Researcher: The target is dihydrolipoamide acetyltransferase, with this sequence: METVKLRATPAARALARRLGVKLTNVTGTGYKGRIHRDDIAGFNYEEKIHVSPLARRIAEEHDIELKGIRGSGHNHKIMKEDVLQLISDPQIKEMLTRDKLAEPTAPPRPAAASQQPAAPATPATAKAATPAASPAPAGLAGSTETVPMTQMRKIISKRMMESYFGIPSFIQTWEVDMTNLLALRKQLIEPIKEKTGKKLTVTDLISVAVVKTLMKHKQINASLNKEGTEITYHNYVNLGMAVGMEEGLLVPVVKNADRMNLSEFVVALKDLTERTFSKKLLPDEQAGSTFSISNLGMYGVDEFTAIINQPNAAILSVASTQERIVPINGEAVVRPIMKISLTSDHRIIDGLTAARFMTDLKALLENPMTLLI

The starting minibinder is: SRQERRLMVILPKAYFVGNDDEEQLREAGKGLREFAEEGGEFDEDDLARSLRLIFEDQGDEFDEERFRELLHE

Here is the predicted structure of the unmutated complex.
Amino acid sequence: METVKLRATPAARALARRLGVKLTNVTGTGYKGRIHRDDIAGFNYEEKIHVSPLARRIAEEHDIELKGIRGSGHNHKIMKEDVLQLISDPQIKEMLTRDKLAEPTAPPRPAAASQQPAAPATPATAKAATPAASPAPAGLAGSTETVPMTQMRKIISKRMMESYFGIPSFIQTWEVDMTNLLALRKQLIEPIKEKTGKKLTVTDLISVAVVKTLMKHKQINASLNKEGTEITYHNYVNLGMAVGMEEGLLVPVVKNADRMNLSEFVVALKDLTERTFSKKLLPDEQAGSTFSISNLGMYGVDEFTAIINQPNAAILSVASTQERIVPINGEAVVRPIMKISLTSDHRIIDGLTAARFMTDLKALLENPMTLLI
Amino acid sequence: SRQERRLMVILPKAYFVGNDDEEQLREAGKGLREFAEEGGEFDEDDLARSLRLIFEDQGDEFDEERFRELLHE
């Protein structure tokens, strides 16, 4: 009920998800039961803040404002340990208890959060949310543990350092109205399932749109040698898809994706991702990308940016789709909005070049019938 | 935690593979029940909320009651 054609802001959907409550159980003050209904249900719950009951009590006891704070728990839930860490630092506690004379301190902006490596699809679980929340095992309270990095982690660390410090990168972030793409997906689920046995995802459609757009924008699909003296233009697209794993990050590569129709792409990506999760991905299936996508939409990220996967010239960050109020013909309308960010190597790609690519990609995602041609 | 590590596999797999298969949901539930029998704890409400986010990101409706039934089958 709550999720079907719901006229809710992304924040309203986040509240419902956080609390596990159907909106039909809530009498609200918002437009058509939107976010503001939580003031009435919020007399049982505070302001759509995703927080455990214990964490809420501790914050109330210490007069801590939780608005604008993202927790370390699942789906950014504020846990007991998050609040305890906040009050354990007197400087931070003072900032959070000062009344709202300054504009609220928002959670780290998506740009700041997007400085986190596109590499780890596991950063959400690598956050120090849970170990600090749980009682330490006997004998480990207050101690530290030092462990050596795994070989995989060492390789990732070196590559990320080389990319971050070696590439003068810049970022453009764009909003995409997902209305038509979500509708197209619903129409295609059954035909694709019949033809391939696989379920079509939004990621599949975004990926095909990216592939088609890359074929028109050679500089975005290019590679630069290590010396920074030779540019390789690819007349094909090998699409890397960053996938977070328990052990780190893997980037399966859909080779020659420009030669695939939608059904073929769905099969290829699904095979690679299934084998990634079953740890059967071959080493050569992780190499040779010409462009990479990092998708963290499953974690509700508003926006983020990624570190370029060398020798690629660019990487696309795909955040979650959230309901937002946007003006259409002068009227406030609720639409499913997704933010995408392109991180580009400025040695190869100028601002106009990136903007032309993102303009075309946005147009295709918003009018996706041509993905079928 | 062990719960978070399992969710790190379940949630991305559901997101990238499109896990609306009731058999896959039953298998996940079986694994979580086995985890609980070993003395582990997991928050069923947090799992349901996370899966709802995935379904909604795809434009899909999430039937929480059906999910909870499958989880315990």
């Amino acid at each position: 009920m709550e999720t079907v054609k719901l006229r809710a802001t992304p924040a309203a959907r986040a509240l419902a998800r956080r609390l596990g409550v159907k909106l039909t159980n809530v009498t609200g003050t918002g437009y058509k039961g939107r976010i503001h209904r939580d003031d009435i249900a919020g007399f049982n719950y505070e302001e759509k803040i995703h927080v455990s009951p214990l964490a809420r009590r501790i914050a109330e006891e210490h007069d801590i404002e939780l608005k604008g704070i993202r927790g370390s728990g699942h789906n950014h839930k504020i846990m007991k340990e998050d609040v305890l860490q906040l009050i354990s630092d007197p400087q931070i506690k003072e900032m959070l208890t000062r009344d709202k004379l300054a504009e609220p301190t928002a959670p780290p902006r998506p740009a700041a959060a997007s400085q986190q490596p596109a590499a780890p699809a596991t950063p959400a679980t690598a956050k120090a949310a849970t170990p600090a929340a749980s009682p330490a095992p006997a004998g480990l309270a207050g101690s530290t543990e030092t462990v050596p990095m795994t070989q995989m982690r060492k390789i990732i660390s070196k590559r990320m350092m080389e990319s971050y410090f070696g590439i003068p990168s810049f970022i453009q972030t764009w909003e995409v109205d997902m209305t038509n793409l979500l509708a197209l997906r619903k129409q295609l689920i059954e035909p694709i399932k019949e033809k391939t046995g696989k379920k079509l995802t939004v990621t599949d459609l975004i990926s095909v749109a990216v592939v088609k757009t890359l074929m028109k924008h050679k500089q975005i699909n290019a590679s630069l040698n290590k010396e920074g003296t030779e540019i390789t233009y690819h007349n094909y697209v090998n699409l890397g898809m960053a996938v977070g794993m328990e052990e780190g990050l893997l980037v399966p590569v859909v080779k020659n994706a420009d030669r695939m129709n939608l059904s073929e792409f769905v099969v290829a990506l699904k095979d690679l991702t299934e084998r990634t999760f079953s740890k059967k991905l071959l080493p050569d299936e992780q190499a040779g990308s010409t462009f990479s996508i990092s998708n963290l939409g499953m974690y509700g990220v508003d926006e983020f940016t990624a570190i370029i996967n060398q020798p690629n010239a660019a990487i696309l960050s795909v955040a979650s789709t959230q309901e937002r109020i946007v003006p259409i013909n002068g009227e406030a309308v609720v639409r499913p909005i997704m933010k995408i960010s392109l991180t580009s190597d400025h040695r190869i790609i100028d601002g106009l070049t990136a903007a032309r690519f993102m303009t075309d990609l946005k147009a295709l995602l918003e009018n996706p019938m041509t993905l079928l041609i | 935690s062990r719960q978070e590590r399992r969710l790190m596999v379940i949630l991305p797999k559901a997101y990238f593979v499109g896990n609306d298969d009731e058999e896959q949901l039953r298998e996940a539930g079986k694994g979580l029940r086995e985890f609980a029998e070993e003395g582990g704890e997991f928050d069923e409400d947090d799992l349901a909320r996370s899966l709802r986010l995935i379904f909604e990101d795809q434009g899909d409706e999430f039937d929480e009651e059906r999910f909870r039934e499958l989880l315990h089958e």

Modeller: All structures and binding effects here are computed, not measured.

Researcher: What does D60K do? The binder's Asp60, in a loop, forms salt bridges with target Arg185 and Lys199.

Modeller: It is expected to reduce affinity, so the starting design remains the reference. No reliable pose emerges, probably because lysine brings positive charge to an already positive patch.

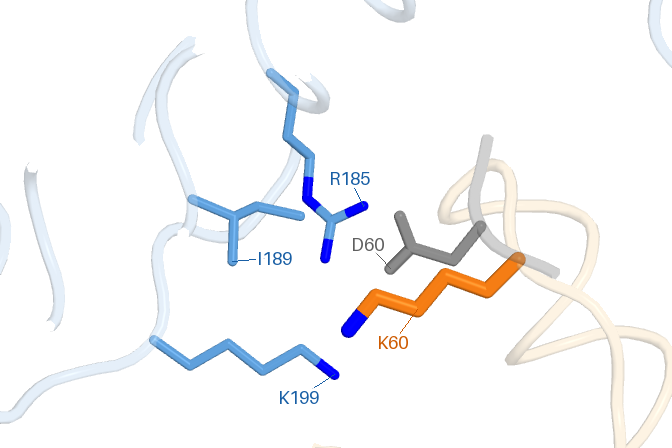
D60K near target Arg185 and Lys199, with the old side chain gray, the new one orange and target residues blue. Each close-up shows one of several predicted models, with close polar atoms joined by dashes; the text goes by what most predictions agree on, which may be fewer bonds.

Researcher: And R5K? Arg5, in the binder's first helix, lies against target Glu246 in a salt bridge.

Modeller: Predicted binding is essentially unchanged, and Arg5 stays. The pose shifts, but lysine keeps the bridge, so either positive side chain seems to serve.

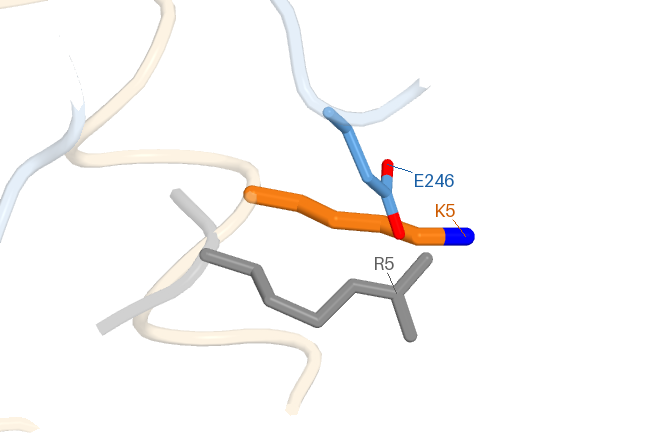
R5K beside target Glu246.

Researcher: What about L53R with G59D? Binder Leu53, in the third helix, grazes target Met298, Tyr299 and Gly300, while the loop backbone at Gly59 hydrogen-bonds to target Lys186.

Modeller: Computed binding goes up sharply, making this the reference. Arg53 rests on target Tyr299 and Gly300, and Asp59 touches target Leu182 and forms a salt bridge with Lys186. The binder shifts, its Arg6 gaining target Glu246 and its Met8 gaining Tyr299, while its Tyr15 leaves Asn295 and Gly297. Longer reach or charge pairing could help, but this design cannot separate them.

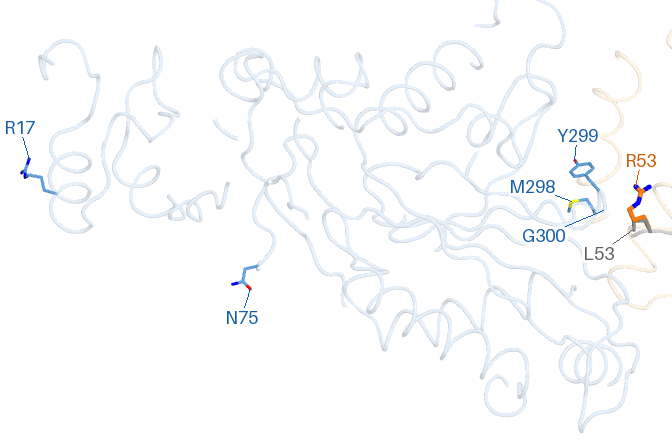
L53R with target residues including Met298, Tyr299 and Gly300.

Researcher: How do R5A and Y15R fare together? In the first helix, Arg5 now touches target Ala121, and Tyr15 contacts target Thr201, Thr203 and Met298, hydrogen-bonding to Thr203.

Modeller: That design scores far below the reference and is dropped. Its placement is uncertain. Arginine may be a poor substitute for tyrosine's ring and hydroxyl, though R5A could contribute.

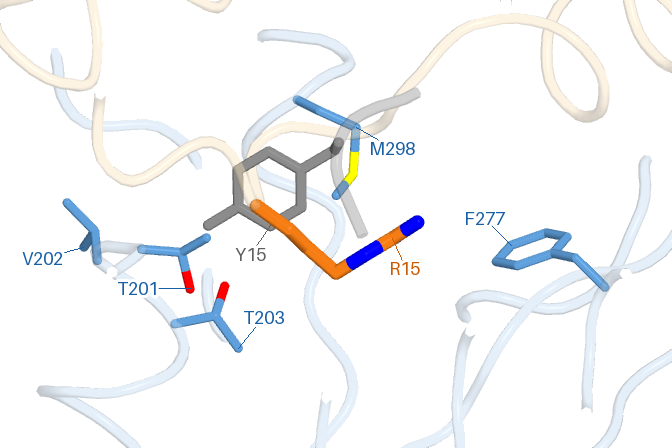
Y15R laid onto the earlier pose, near target Thr201, Thr203 and Met298.

Researcher: And V9W with K13I, in the same helix? Val9 sits against target Met245 and Glu246, and Lys13 against target Phe277.

Modeller: The pair is predicted to diminish binding greatly, so neither is kept. There is no dependable pose. Tryptophan might crowd the site, or branched isoleucine might lack lysine's reach.

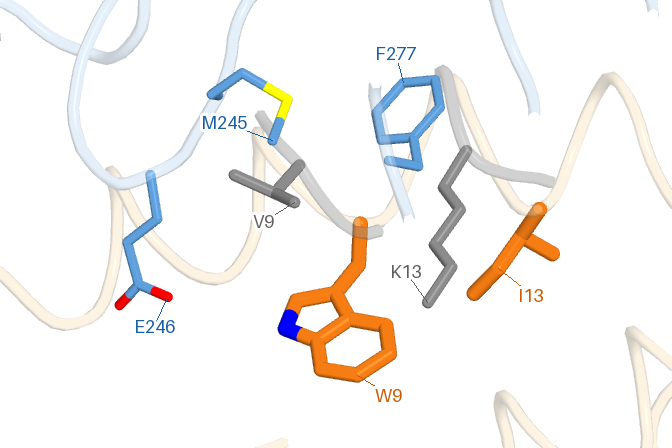
V9W and K13I laid onto the earlier pose, with target Met245, Glu246 and Phe277.

Researcher: What happens with G29A? Gly29, in the binder's second helix, has no lasting target contact.

Modeller: Predicted binding is improved, and this becomes the reference. Ala29 has no lasting contact either, but the pose moves: binder Asp57 gains packing and a hydrogen bond to the backbone of target Met298, while binder Asp59 loses packing against Lys186. Alanine may steady the helix, which would be an indirect effect.

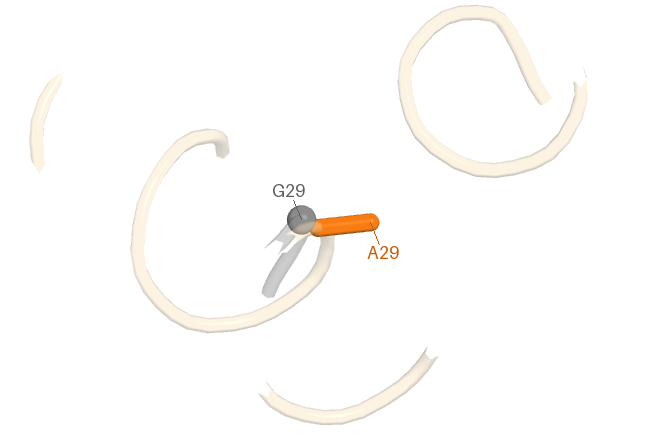
G29A with the old binder laid onto the new pose and no target residue close enough to draw.

Researcher: What about S1N plus G18W, both in binder loops? Ser1 makes no consistent contact, and the Gly18 backbone hydrogen-bonds to target Lys270.

Modeller: Computed binding goes down steeply, and the reference stands. The binder cannot be placed reliably. The loop may need glycine's flexibility at position 18, although that mutation is not isolated.

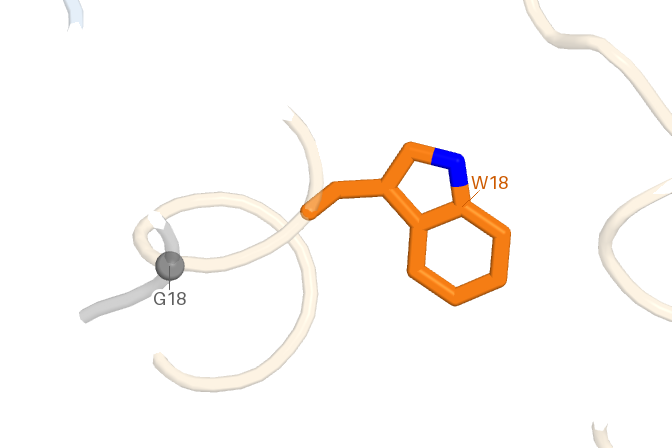
G18W laid onto the earlier pose, with no target residue close enough to draw.

Researcher: And R5E? In the current reference, binder Arg5 lies near target Arg153, a like charge.

Modeller: It scores about level with the reference and is not adopted. Glu5 only brushes target Glu246. With lysine and glutamate both tolerated, charge here appears to matter little.

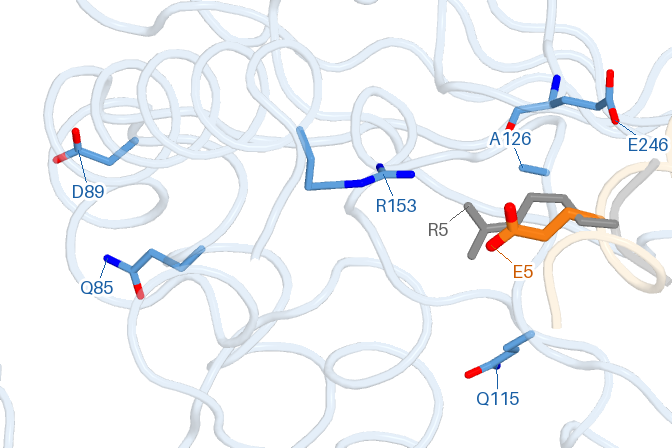
R5E with target residues including Arg153 and Glu246.

Researcher: What does Q58R do? Gln58, in the binder's third helix, touches target Val202 and hydrogen-bonds to its backbone, while its own backbone bonds to target Arg185.

Modeller: It is expected to reduce affinity greatly, so Gln58 stays. Arg58 keeps only the Arg185 bond. In the shifted pose, binder Phe16 gains target Thr273, but binder Arg53 and Asp57 lose contacts along target Gly297 to Tyr299. Glutamine's compact, neutral amide probably suits this spot better than a long, charged group.

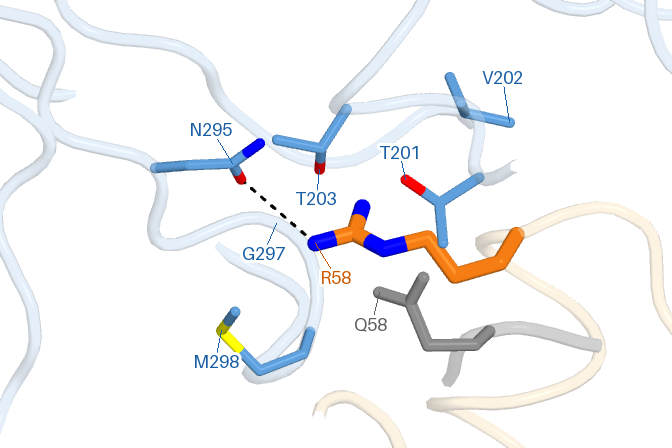
Q58R near target Val202, Thr203, Gly297 and Met298.

Researcher: What about reverting with D59G? Binder Asp59 touches target Leu182 and holds Lys186 through a salt bridge and a backbone hydrogen bond.

Modeller: Predicted binding is about the same, and the reference keeps Asp59. Glycine barely reaches that patch, and binder Asp57 slips off target Met298. The bridge looks dispensable, hinting that L53R mattered more in the earlier pair.

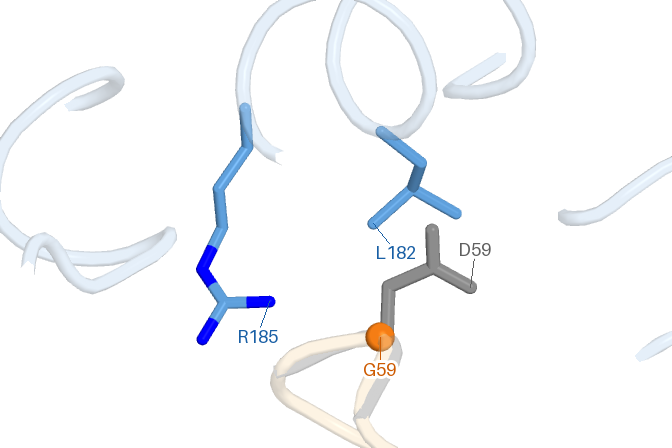
D59G with the old binder laid onto the new pose, near target Leu182 and Arg185.

Researcher: And K13T with Y15L? Binder Lys13 leans on target Phe277, and binder Tyr15 now hydrogen-bonds to target Arg185.

Modeller: Predicted binding is greatly reduced, and both are discarded. Thr13 still touches Phe277, whereas Leu15 loses the bond and merely skims target Lys270. Binder Asp57 also loses contacts, though Phe16 and Asp59 gain some. Losing tyrosine is a plausible cause, but K13T cannot be cleared.

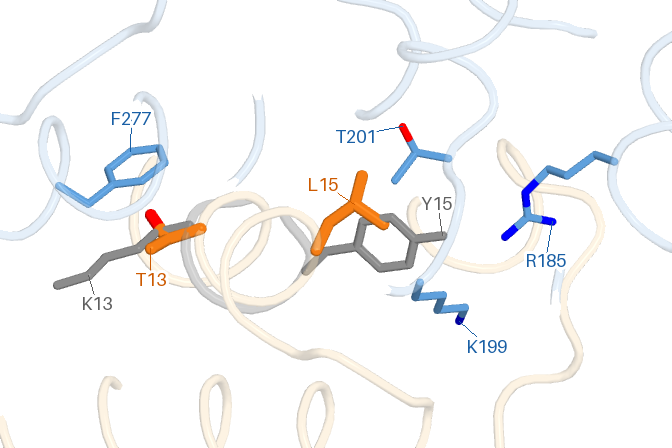
Y15L and K13T with target Arg185, Lys199, Thr201 and Phe277.

Researcher: How does D59G fare alongside D60M? Binder Asp59 pairs with target Lys186, and Asp60 with target Arg185 and Lys199.

Modeller: This design scores far below the reference, which stays, and it yields no trustworthy pose. Since D59G alone is neutral, losing Asp60's negative charge is the likely cause, consistent with D60K.

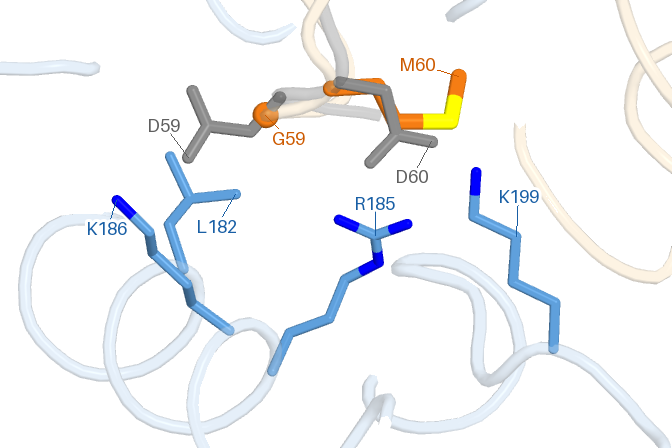
D59G and D60M near target Leu182, Arg185, Lys186 and Lys199.

Researcher: What about N19L? Asn19, in a binder loop, contacts target Lys198, and its backbone hydrogen-bonds to target Lys193.

Modeller: Computed binding falls a long way, so Asn19 is retained. No clear pose is available, but leucine may be too greasy for these lysine-rich surroundings, or may alter the loop's shape.

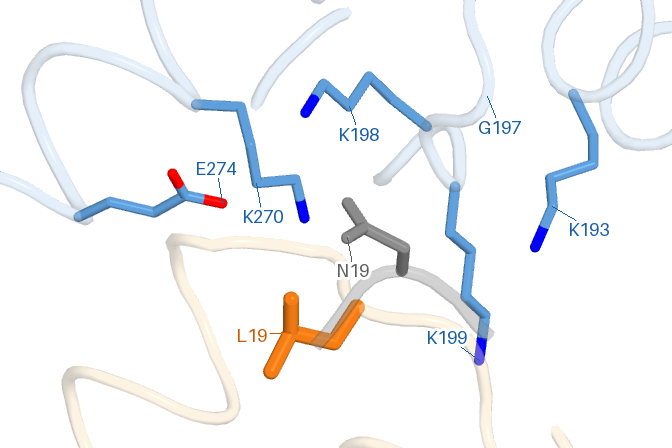
N19L laid onto the earlier pose, near target Lys193, Gly197, Lys198 and Lys199.

Researcher: And F16W? Phe16, in the binder's first helix, rests on target Thr201 and Met298, with a backbone hydrogen bond to Lys270.

Modeller: Expected affinity hardly changes, and Phe16 stays. Trp16 contacts target Thr203, Met241, Thr273, Phe277 and Met298. As the pose shifts, binder Tyr15 gains contacts while Arg53 and Asp57 lose some. The larger ring seems to fit, with gains and losses perhaps cancelling.

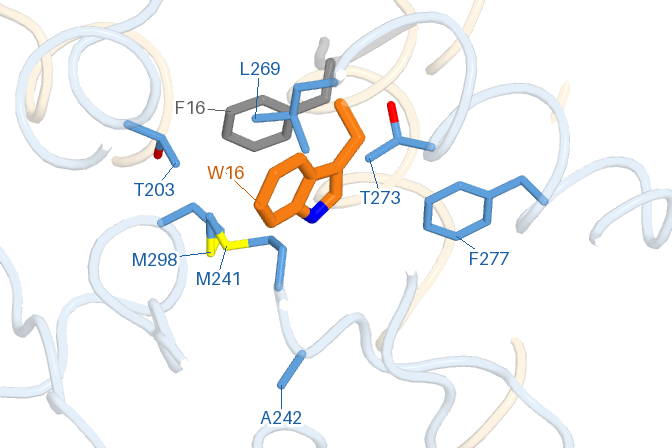
F16W among target Thr203, Met241, Thr273, Phe277 and Met298.

Researcher: What does Q58L do? Binder Gln58 still hydrogen-bonds to the backbone of target Val202 and, through its own backbone, to Arg185.

Modeller: It is predicted to diminish binding severely and is rejected. No convincing pose appears. Leucine is similar in size but its side chain cannot hydrogen-bond, which, together with Q58R, suggests that the amide matters.

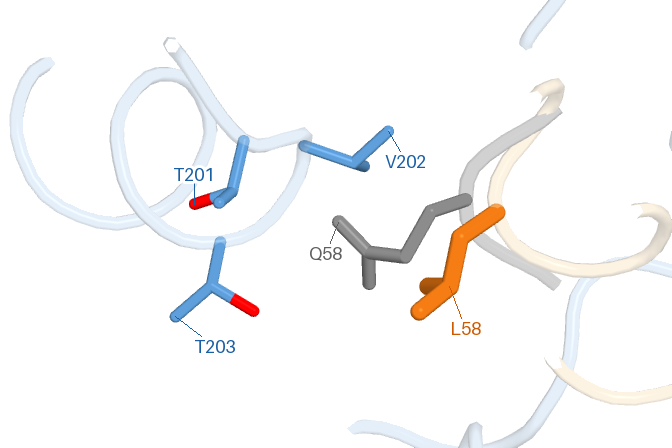
Q58L beside target Thr201, Val202 and Thr203.

Researcher: And P12M with E27Q? Pro12, in the binder's first helix, touches target Met298 and Tyr299. Glu27, in its second, has no stable target contact.

Modeller: The pair is expected to enhance affinity and becomes the reference. Met12 lies against target Phe277 and Met298, while Gln27 remains unengaged. The pose shifts: binder Arg5 gains target Met245 and binder Gln58 bonds to the Thr203 backbone, while binder Met8 loses its bond to Tyr299 and Asp57 leaves target Ser320. Methionine may fill the hydrophobic patch and suit a helix better than proline, though E27Q could contribute.

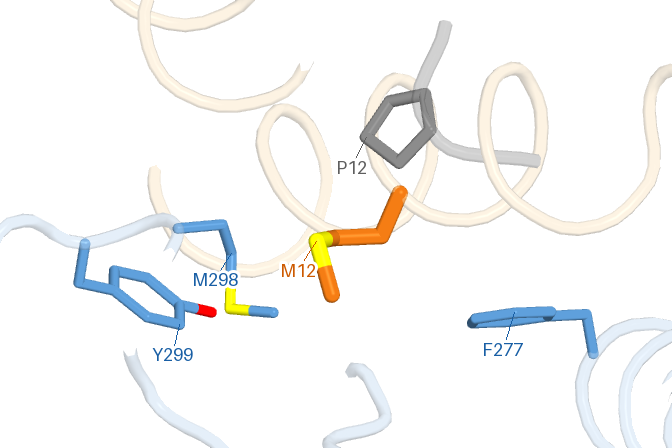
P12M with target Phe277, Met298 and Tyr299.

Researcher: Which design is best overall?

Modeller: The one carrying P12M, E27Q, G29A, L53R and G59D. Its predicted binding is greatly improved over the start, and its interface is modelled with confidence. Its sequence is: SRQERRLMVILMKAYFVGNDDEEQLRQAAKGLREFAEEGGEFDEDDLARSLRRIFEDQDDEFDEERFRELLHE

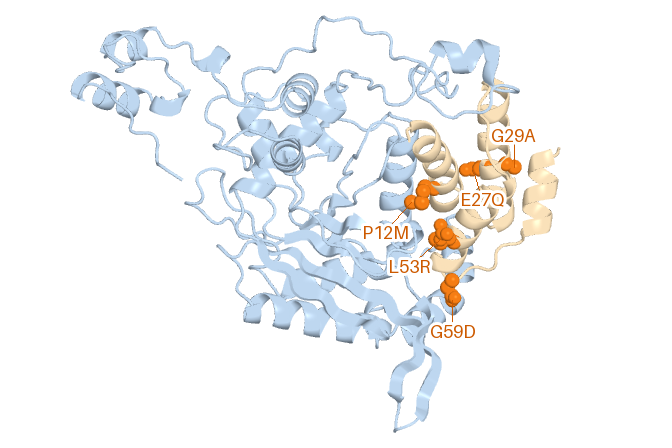
The final complex, with the target pale blue, the binder pale orange and side chains that differ from the start as orange spheres.

Researcher: So what does this target want from a binder?

Modeller: The predictions favor an acidic residue at binder position 60, facing target Arg185 and Lys199, glutamine at 58 for the target backbone at Val202 and Thr203, and asparagine at 19 near target Lys193 and Lys198. They also favor covering target Phe277, Met298 and Tyr299 with an aromatic ring at 16 and, judging from paired mutations, methionine at 12 and arginine at 53. Away from the interface, alanine is preferred to glycine at 29.

The charge at 5 and the aspartate at 59 appear optional. The changes to avoid are lysine or methionine at 60, arginine or leucine at 58, and leucine at 19. Binder Val9, Lys13, Tyr15 and Gly18 are safest left alone, though that evidence comes only from paired mutations.